Biochemist: What is the target, and where is its site?

Structural biologist: It is a DUF4232 domain-containing protein from an unclassified Streptomyces, possibly just one domain. The site consists mostly of loops. All structures and binding effects here are predictions from modelled interfaces, not measurements.

Biochemist: The target sequence is MRIATRFLSRTAASSMVVTAALALVGIQAAGQTASAATKRAPSVVTCTAANMKLTVTEASRPINHLLIKATNTGAKPCYAYNAPFLRAGADAQAPLPWAEETTPQAVVTLKPGQSAYAGVLTYSPDGEGGSTAKTLGVILADRDGDATGKEKTQKLPNGGVFFNSAATVTYWQDNAADALSW

The starting 66-residue minibinder is QNKFIFWPPGDDSLKQAYLRFVQRIRLLERLEHLKEFLEKNKDLSEQQREFIEEKIERIEERIKKL

Modelled complex:
Amino acid sequence: MRIATRFLSRTAASSMVVTAALALVGIQAAGQTASAATKRAPSVVTCTAANMKLTVTEASRPINHLLIKATNTGAKPCYAYNAPFLRAGADAQAPLPWAEETTPQAVVTLKPGQSAYAGVLTYSPDGEGGSTAKTLGVILADRDGDATGKEKTQKLPNGGVFFNSAATVTYWQDNAADALSW
Amino acid sequence: QNKFIFWPPGDDSLKQAYLRFVQRIRLLERLEHLKEFLEKNKDLSEQQREFIEEKIERIEERIKKL
Repeated sequence: MRIATRFLSRTAASSMVVTAALALVGIQAAGQTASAATKRAPSVVTCTAANMKLTVTEASRPINHLLIKATNTGAKPCYAYNAPFLRAGADAQAPLPWAEETTPQAVVTLKPGQSAYAGVLTYSPDGEGGSTAKTLGVILADRDGDATGKEKTQKLPNGGVFFNSAATVTYWQDNAADALSW
Repeated sequence: QNKFIFWPPGDDSLKQAYLRFVQRIRLLERLEHLKEFLEKNKDLSEQQREFIEEKIERIEERIKKL
């Protein structure tokens, strides 16, 4: 059984005992699996900007939140892996941090017409500094956590939204309520 | 790669238990931070305090669901 993962390497930077956890491996057995994958590939594709419609709205509750809705506009089911890469403003040098505590129990799978949701906390009193952004640059992630395709720019409401150091974005959720509860 | 999107039943129960455990720990750390922030910052406006308290409640409700 192979246990080595990038997550085990990453948890080595943590001083917590949480690193004494089990690792899992996906099943990619035998030639029968390879043959089946070849015959049906790809039955489920990666959700990318090319097959998604994105909307960004301000949540009225809780305040200081945005809701990102990503809808599968393609003909095939797709996986909404991980979380979106978000740049708050055209001159941002780094995307917003992903809220790791929001990792779903299973990857969100979207049939055609179904939507995934990501919540954005824009600022909080326990954060510092900040600036107003007029746009949100959005790139979807693939299964490896790498950027997929080109950035899509979304206008932010109210002529701009204030972001401070507390800003974070959830992993994709299958409903808006879970996306807005962080 | 360990990011397989296919999770066979029974084979992934330990990973899901591990994920819930890690999520619980991170949420508890976040709660501790927010509660300490309220305690150390007595001069918050009523609106700022209420914002943090509502966030604490949302996190506590999430923990109950894990």

Could lysine in place of the binder's Arg20, with leucine in place of Gln48, boost predicted affinity?

Structural biologist: No, the pair is predicted to reduce binding. Arg20 grazes the target's Gln105 and Gln48 rests on its Pro125. The variant has no reliable placement, so the cause is unclear.

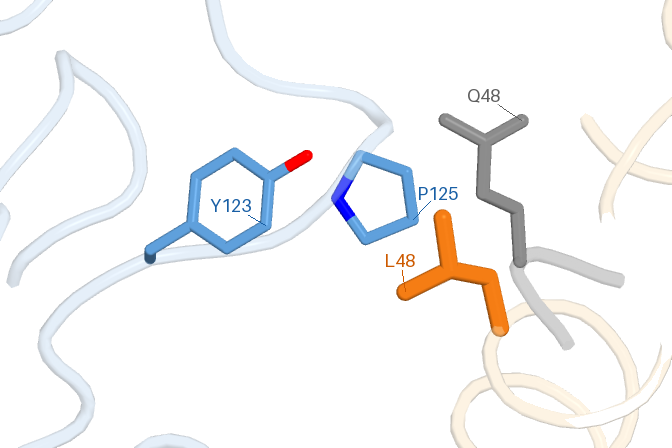
Leucine in place of Gln48 near target Tyr123 and Pro125, with old side chains gray, new ones orange and target residues blue. Throughout, dashed lines are the polar contacts of just the one model drawn; the text follows the consensus of the predictions, so the two can differ.

Biochemist: Is binding better with histidine in place of Gln16 and tyrosine in place of Arg26?

Structural biologist: It's predicted to be worse, with uncertain docking. Gln16 only brushes the target's Gln105, but Arg26 lies against its Glu100 and Glu101, where losing a positive charge may hurt.

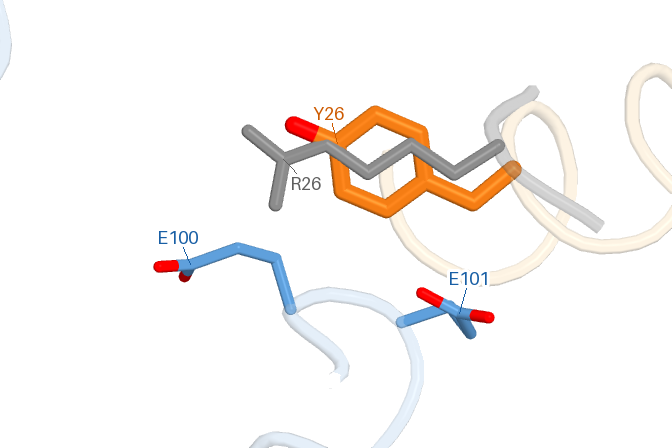
Tyrosine in place of Arg26, overlaid on the earlier pose, near target Glu100 and Glu101.

Biochemist: With valine in place of both Phe37 and Arg62, is binding tightened or loosened?

Structural biologist: Greatly loosened, by the look of the prediction, and no clear pose emerges. Phe37 covers the target's Pro125 and Asp126, and Arg62 meets its Trp182. Valine may be too short for either job.

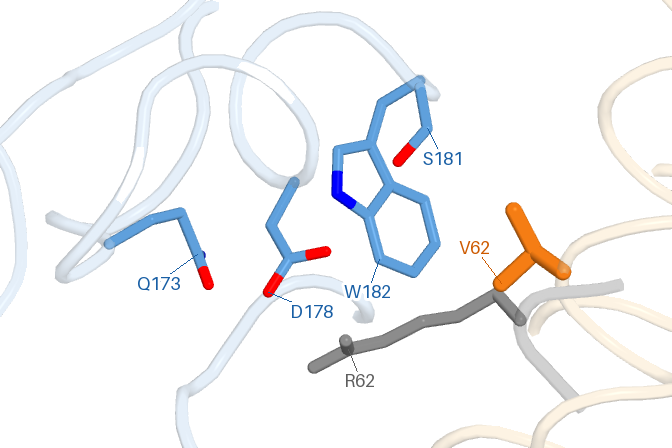
Valine in place of Arg62, near target Asp178, Ser181 and Trp182.

Biochemist: Is complex formation favoured by aspartate in place of Pro8 and leucine in place of Phe37?

Structural biologist: Strongly disfavoured in the model, without a dependable pose. Pro8 has no lasting target contact, so suspicion falls on losing Phe37's ring, as aromatic rings stack well on proline.

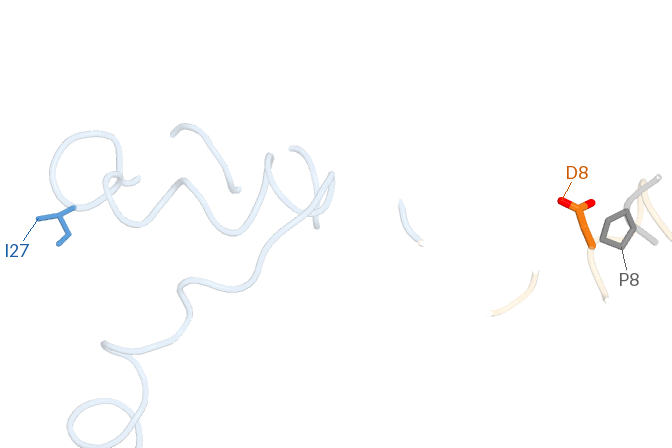
Aspartate in place of Pro8, with target Ile27.

Biochemist: With arginine in place of Ile5, histidine in place of Phe6 and aspartate in place of Gln48, does the binder become less sticky?

Structural biologist: No, it's predicted to be stickier, and becomes the parent sequence. The pose shifts. Position 5 still has no steady contact, His6 now grazes the target's Arg143, and Asp48 retains the contact with its Pro125. These contacts don't explain the gain.

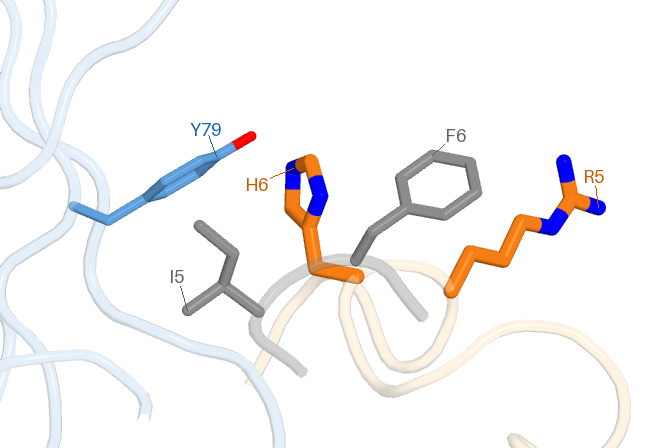
Arginine in place of Ile5 and histidine in place of Phe6 near target Tyr79, with the old binder overlaid on the new pose.

Biochemist: Could asparagine in place of Arg30 and tryptophan in place of Phe51 boost predicted affinity?

Structural biologist: No, binding is expected to stay level, so the parent sequence stands. The salt bridge from position 30 to the target's Glu101 becomes a hydrogen bond. Trp51 keeps the target's Ile63, Ser124 and Pro125, trading Asn64 for Leu121, while binder Arg20 loses its packing against target Gln105.

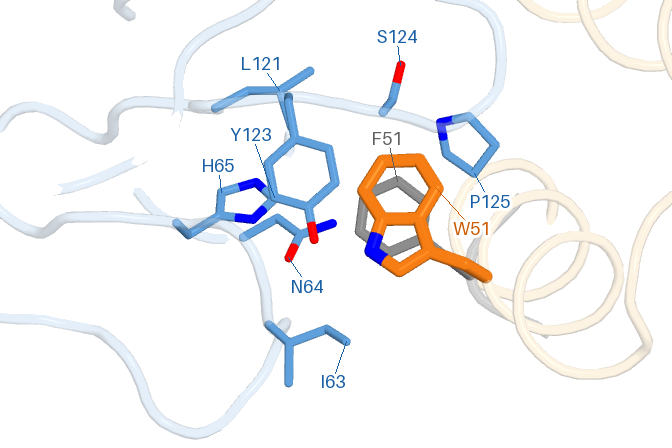
Tryptophan in place of Phe51, among target Ile63, Asn64, Leu121 and Pro125.

Biochemist: Is binding better with glutamate in place of Gln16 and proline in place of Phe51?

Structural biologist: It's predicted to be far worse, with no trustworthy placement. Gln16 merely skims the target, whereas Phe51 nestles among its Ile63, Asn64, Ser124 and Pro125. Proline removes that ring and probably disrupts the second helix.

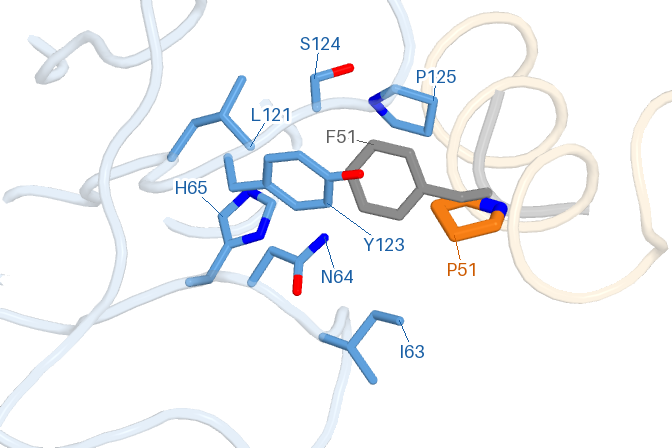
Proline in place of Phe51, overlaid on the earlier pose, near target Ile63 and Pro125.

Biochemist: Do valine in place of His6 and leucine in place of Asp48 tighten or loosen binding?

Structural biologist: They loosen it greatly, by the model's account. In a shifted pose, Val6 meets the target's Val107 instead of Arg143, and Leu48 still touches its Pro125. Contacts don't explain the drop, but both Leu48 variants lose, hinting that this position prefers polarity.

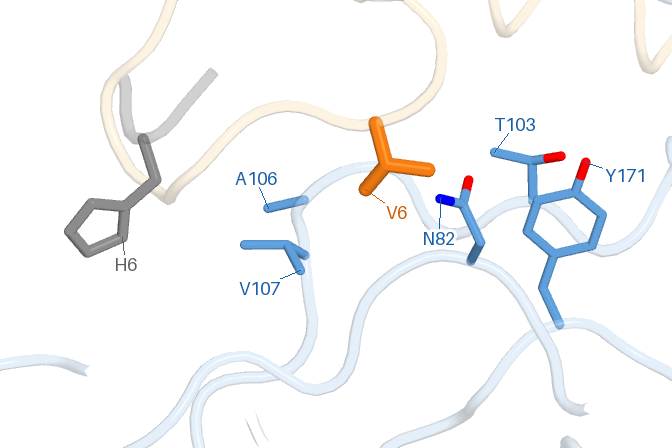
Valine in place of His6 near target Val107, with the old binder overlaid on the new pose.

Biochemist: Do phenylalanine in place of Arg58 and proline in place of Arg62 favour complex formation?

Structural biologist: They're predicted to disfavour it, and the binder shifts. Position 58 loses the target's Pro62 and a hydrogen bond to its Trp182 backbone. Position 62 loses its Trp182 packing and Ser181 hydrogen bond. Neither new side chain can donate such bonds, and binder Lys55 picking up that backbone apparently doesn't compensate.

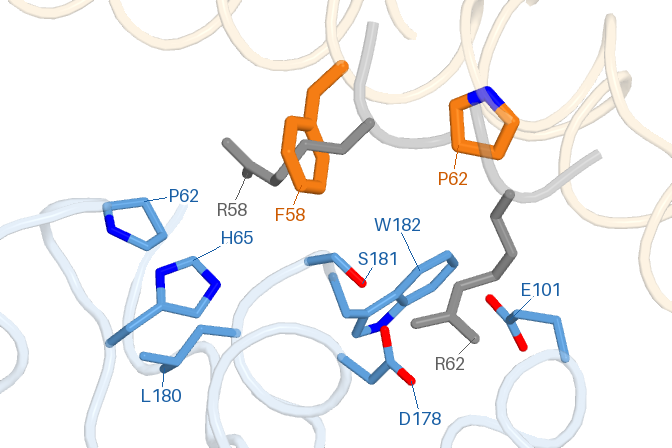
Phenylalanine in place of Arg58 and proline in place of Arg62, near target Pro62, Ser181 and Trp182.

Biochemist: Is the binder less sticky with lysine in place of Leu27 and glycine in place of Phe37?

Structural biologist: Yes, far less in the prediction, and its position is uncertain. Leu27 sits against the target's Glu101 and Trp182, where lysine may pack poorly. Glycine leaves no side chain to cover the target's Pro125.

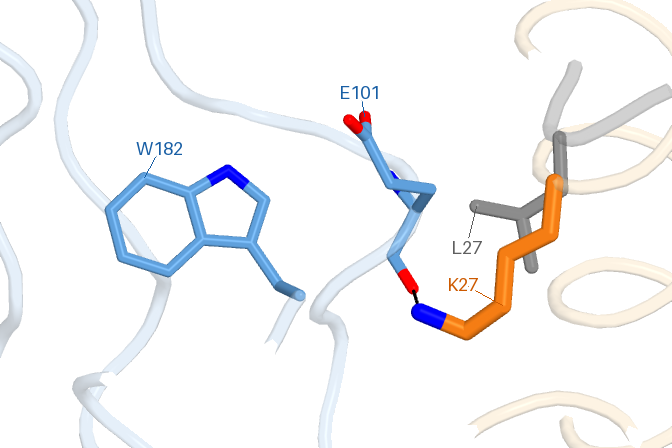
Lysine in place of Leu27, near target Glu101 and Trp182.

Biochemist: Could leucine in place of Phe4 and histidine in place of Phe37 boost predicted affinity?

Structural biologist: No, they're expected to reduce it. Neither residue at position 4 holds a target contact. The pose moves, and His37 keeps the target's Asp126 but loses Pro125, suggesting that a smaller, polar ring is insufficient.

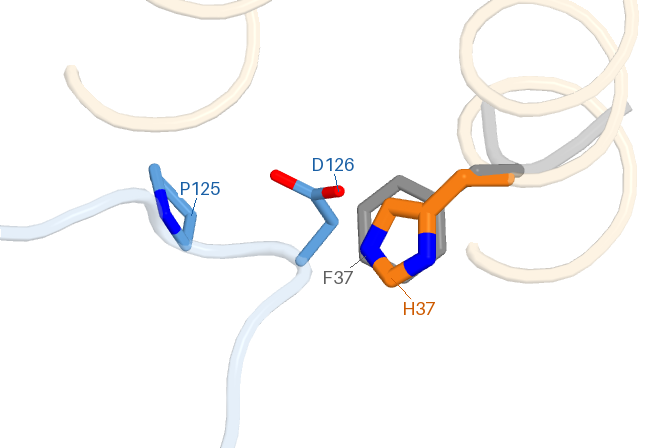
Histidine in place of Phe37 near target Pro125 and Asp126, with the old binder overlaid on the new pose.

Biochemist: Is binding better with arginine in place of Phe4, isoleucine in place of Trp7 and tyrosine in place of Gln47?

Structural biologist: It's predicted to be about the same, so none is kept. Position 4 remains uninvolved, and position 7 loses faint contacts with target residues 104 to 107. Tyr47 packs against the target's Ile63, which glutamine only brushes, and hydrogen-bonds to its Asn64, without net benefit.

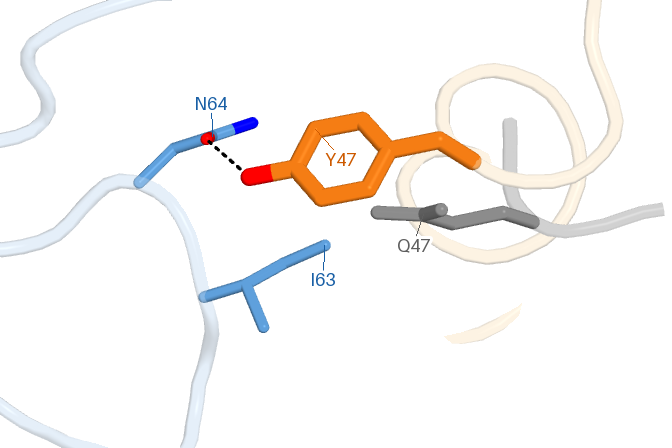
Tyrosine in place of Gln47, beside target Ile63 and Asn64.

Biochemist: With serine in place of Lys3, valine in place of Phe37 and lysine in place of Ile52, is binding tightened or loosened?

Structural biologist: Much loosened, the model suggests, with no convincing pose. Lys3 has no regular partner, but Phe37 and Ile52 both press on the target's Pro125. Shrinking one and charging the other probably spoils that nonpolar contact.

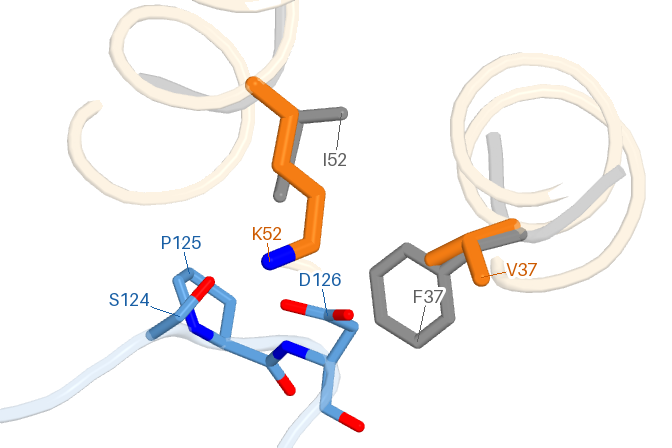
Lysine in place of Ile52 and valine in place of Phe37, overlaid on the earlier pose, near target Pro125 and Asp126.

Biochemist: Is complex formation favoured or disfavoured by phenylalanine in place of His6 and alanine in place of Arg20?

Structural biologist: Neither, in the prediction, so the parent sequence stays. Phe6, like histidine, only skims the target. Ala20 gives up arginine's hydrogen bond to the target's Gln105, which may therefore be dispensable.

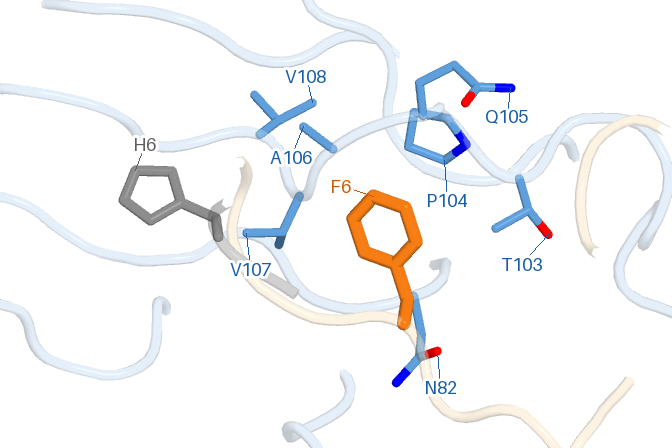
Phenylalanine in place of His6 near target Asn82 and Val107, with the old binder overlaid on the new pose.

Biochemist: Do arginine in place of Lys3 and tryptophan in place of Val22 make the binder less sticky?

Structural biologist: No, it's predicted to be stickier, and both edits join the parent sequence. Position 3 still lacks a steady contact, but Trp22 reaches the target's Glu100 and Glu101, which valine doesn't. That added surface may help, though the pose also shifts and binder Asn2 gains a hydrogen bond to target Tyr171.

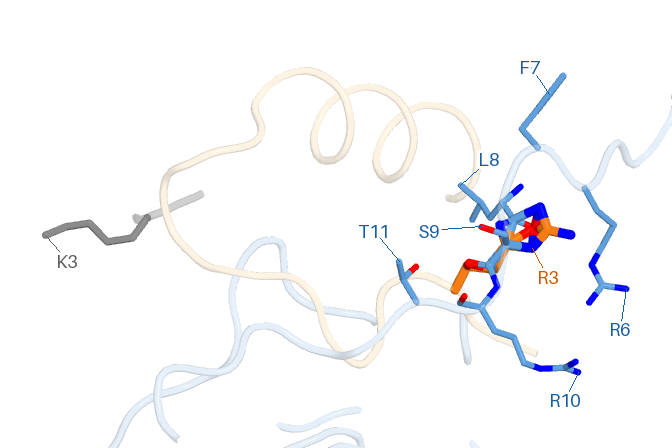
Arginine in place of Lys3 near target residues 6 to 11, with the old binder overlaid on the new pose.

Biochemist: Could leucine in place of Ile52 and arginine in place of Lys55 boost predicted affinity?

Structural biologist: Yes, they're predicted to boost it, and both are kept. Leu52 holds the target's Pro125 but releases Asp126. Arg55 packs against its Trp182, which lysine only grazes, plausibly because arginine's flat, charged end suits aromatic rings. As the pose shifts, binder Arg30 also reaches that tryptophan, so the credit can't be assigned to one edit.

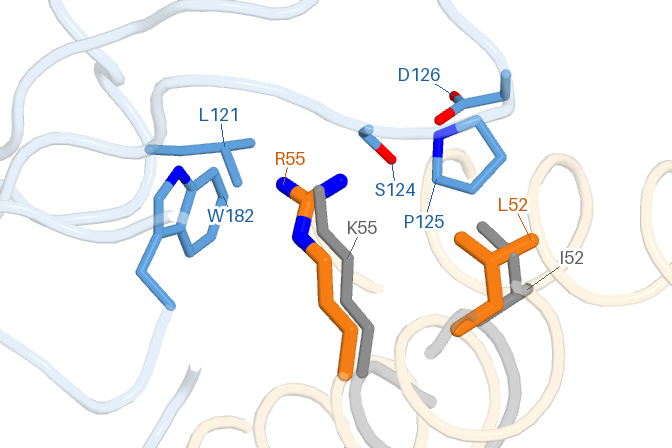
Leucine in place of Ile52 and arginine in place of Lys55, near target Pro125 and Trp182.

Biochemist: Which design is best overall?

Structural biologist: That one, with a confidently modelled interface and far better predicted binding than the start. It carries Arg3, Arg5, His6, Trp22, Asp48, Leu52 and Arg55, and reads QNRFRHWPPGDDSLKQAYLRFWQRIRLLERLEHLKEFLEKNKDLSEQDREFLEERIERIEERIKKL

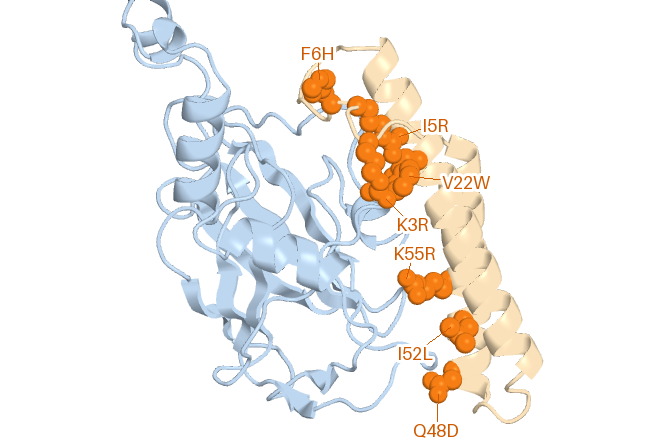
The final complex, with the target pale blue, the binder pale orange and changed side chains as orange spheres.

Biochemist: What does this target want from a binder?

Structural biologist: Edits come in groups, so individual roles are inferred. Around the target's Pro125, the predictions favour phenylalanine at binder position 37, a large aromatic at 51 and an aliphatic residue at 52. At 48 they favour aspartate, which in the final model hydrogen-bonds to the target's Tyr123.

Around the target's Trp182, they favour arginines at 55, 58 and 62, the latter two bonding to its backbone or that of nearby residues. Near its Glu101, they favour Arg26 and Leu27, with Gln23 supplying hydrogen bonds and Arg30 an apparently replaceable salt bridge. Trp22 accompanies a gain, though it isn't among the final contacts.

They argue against smaller residues at 37, leucine at 48, lysine at 27 or 52, and proline at helical positions 51 or 62.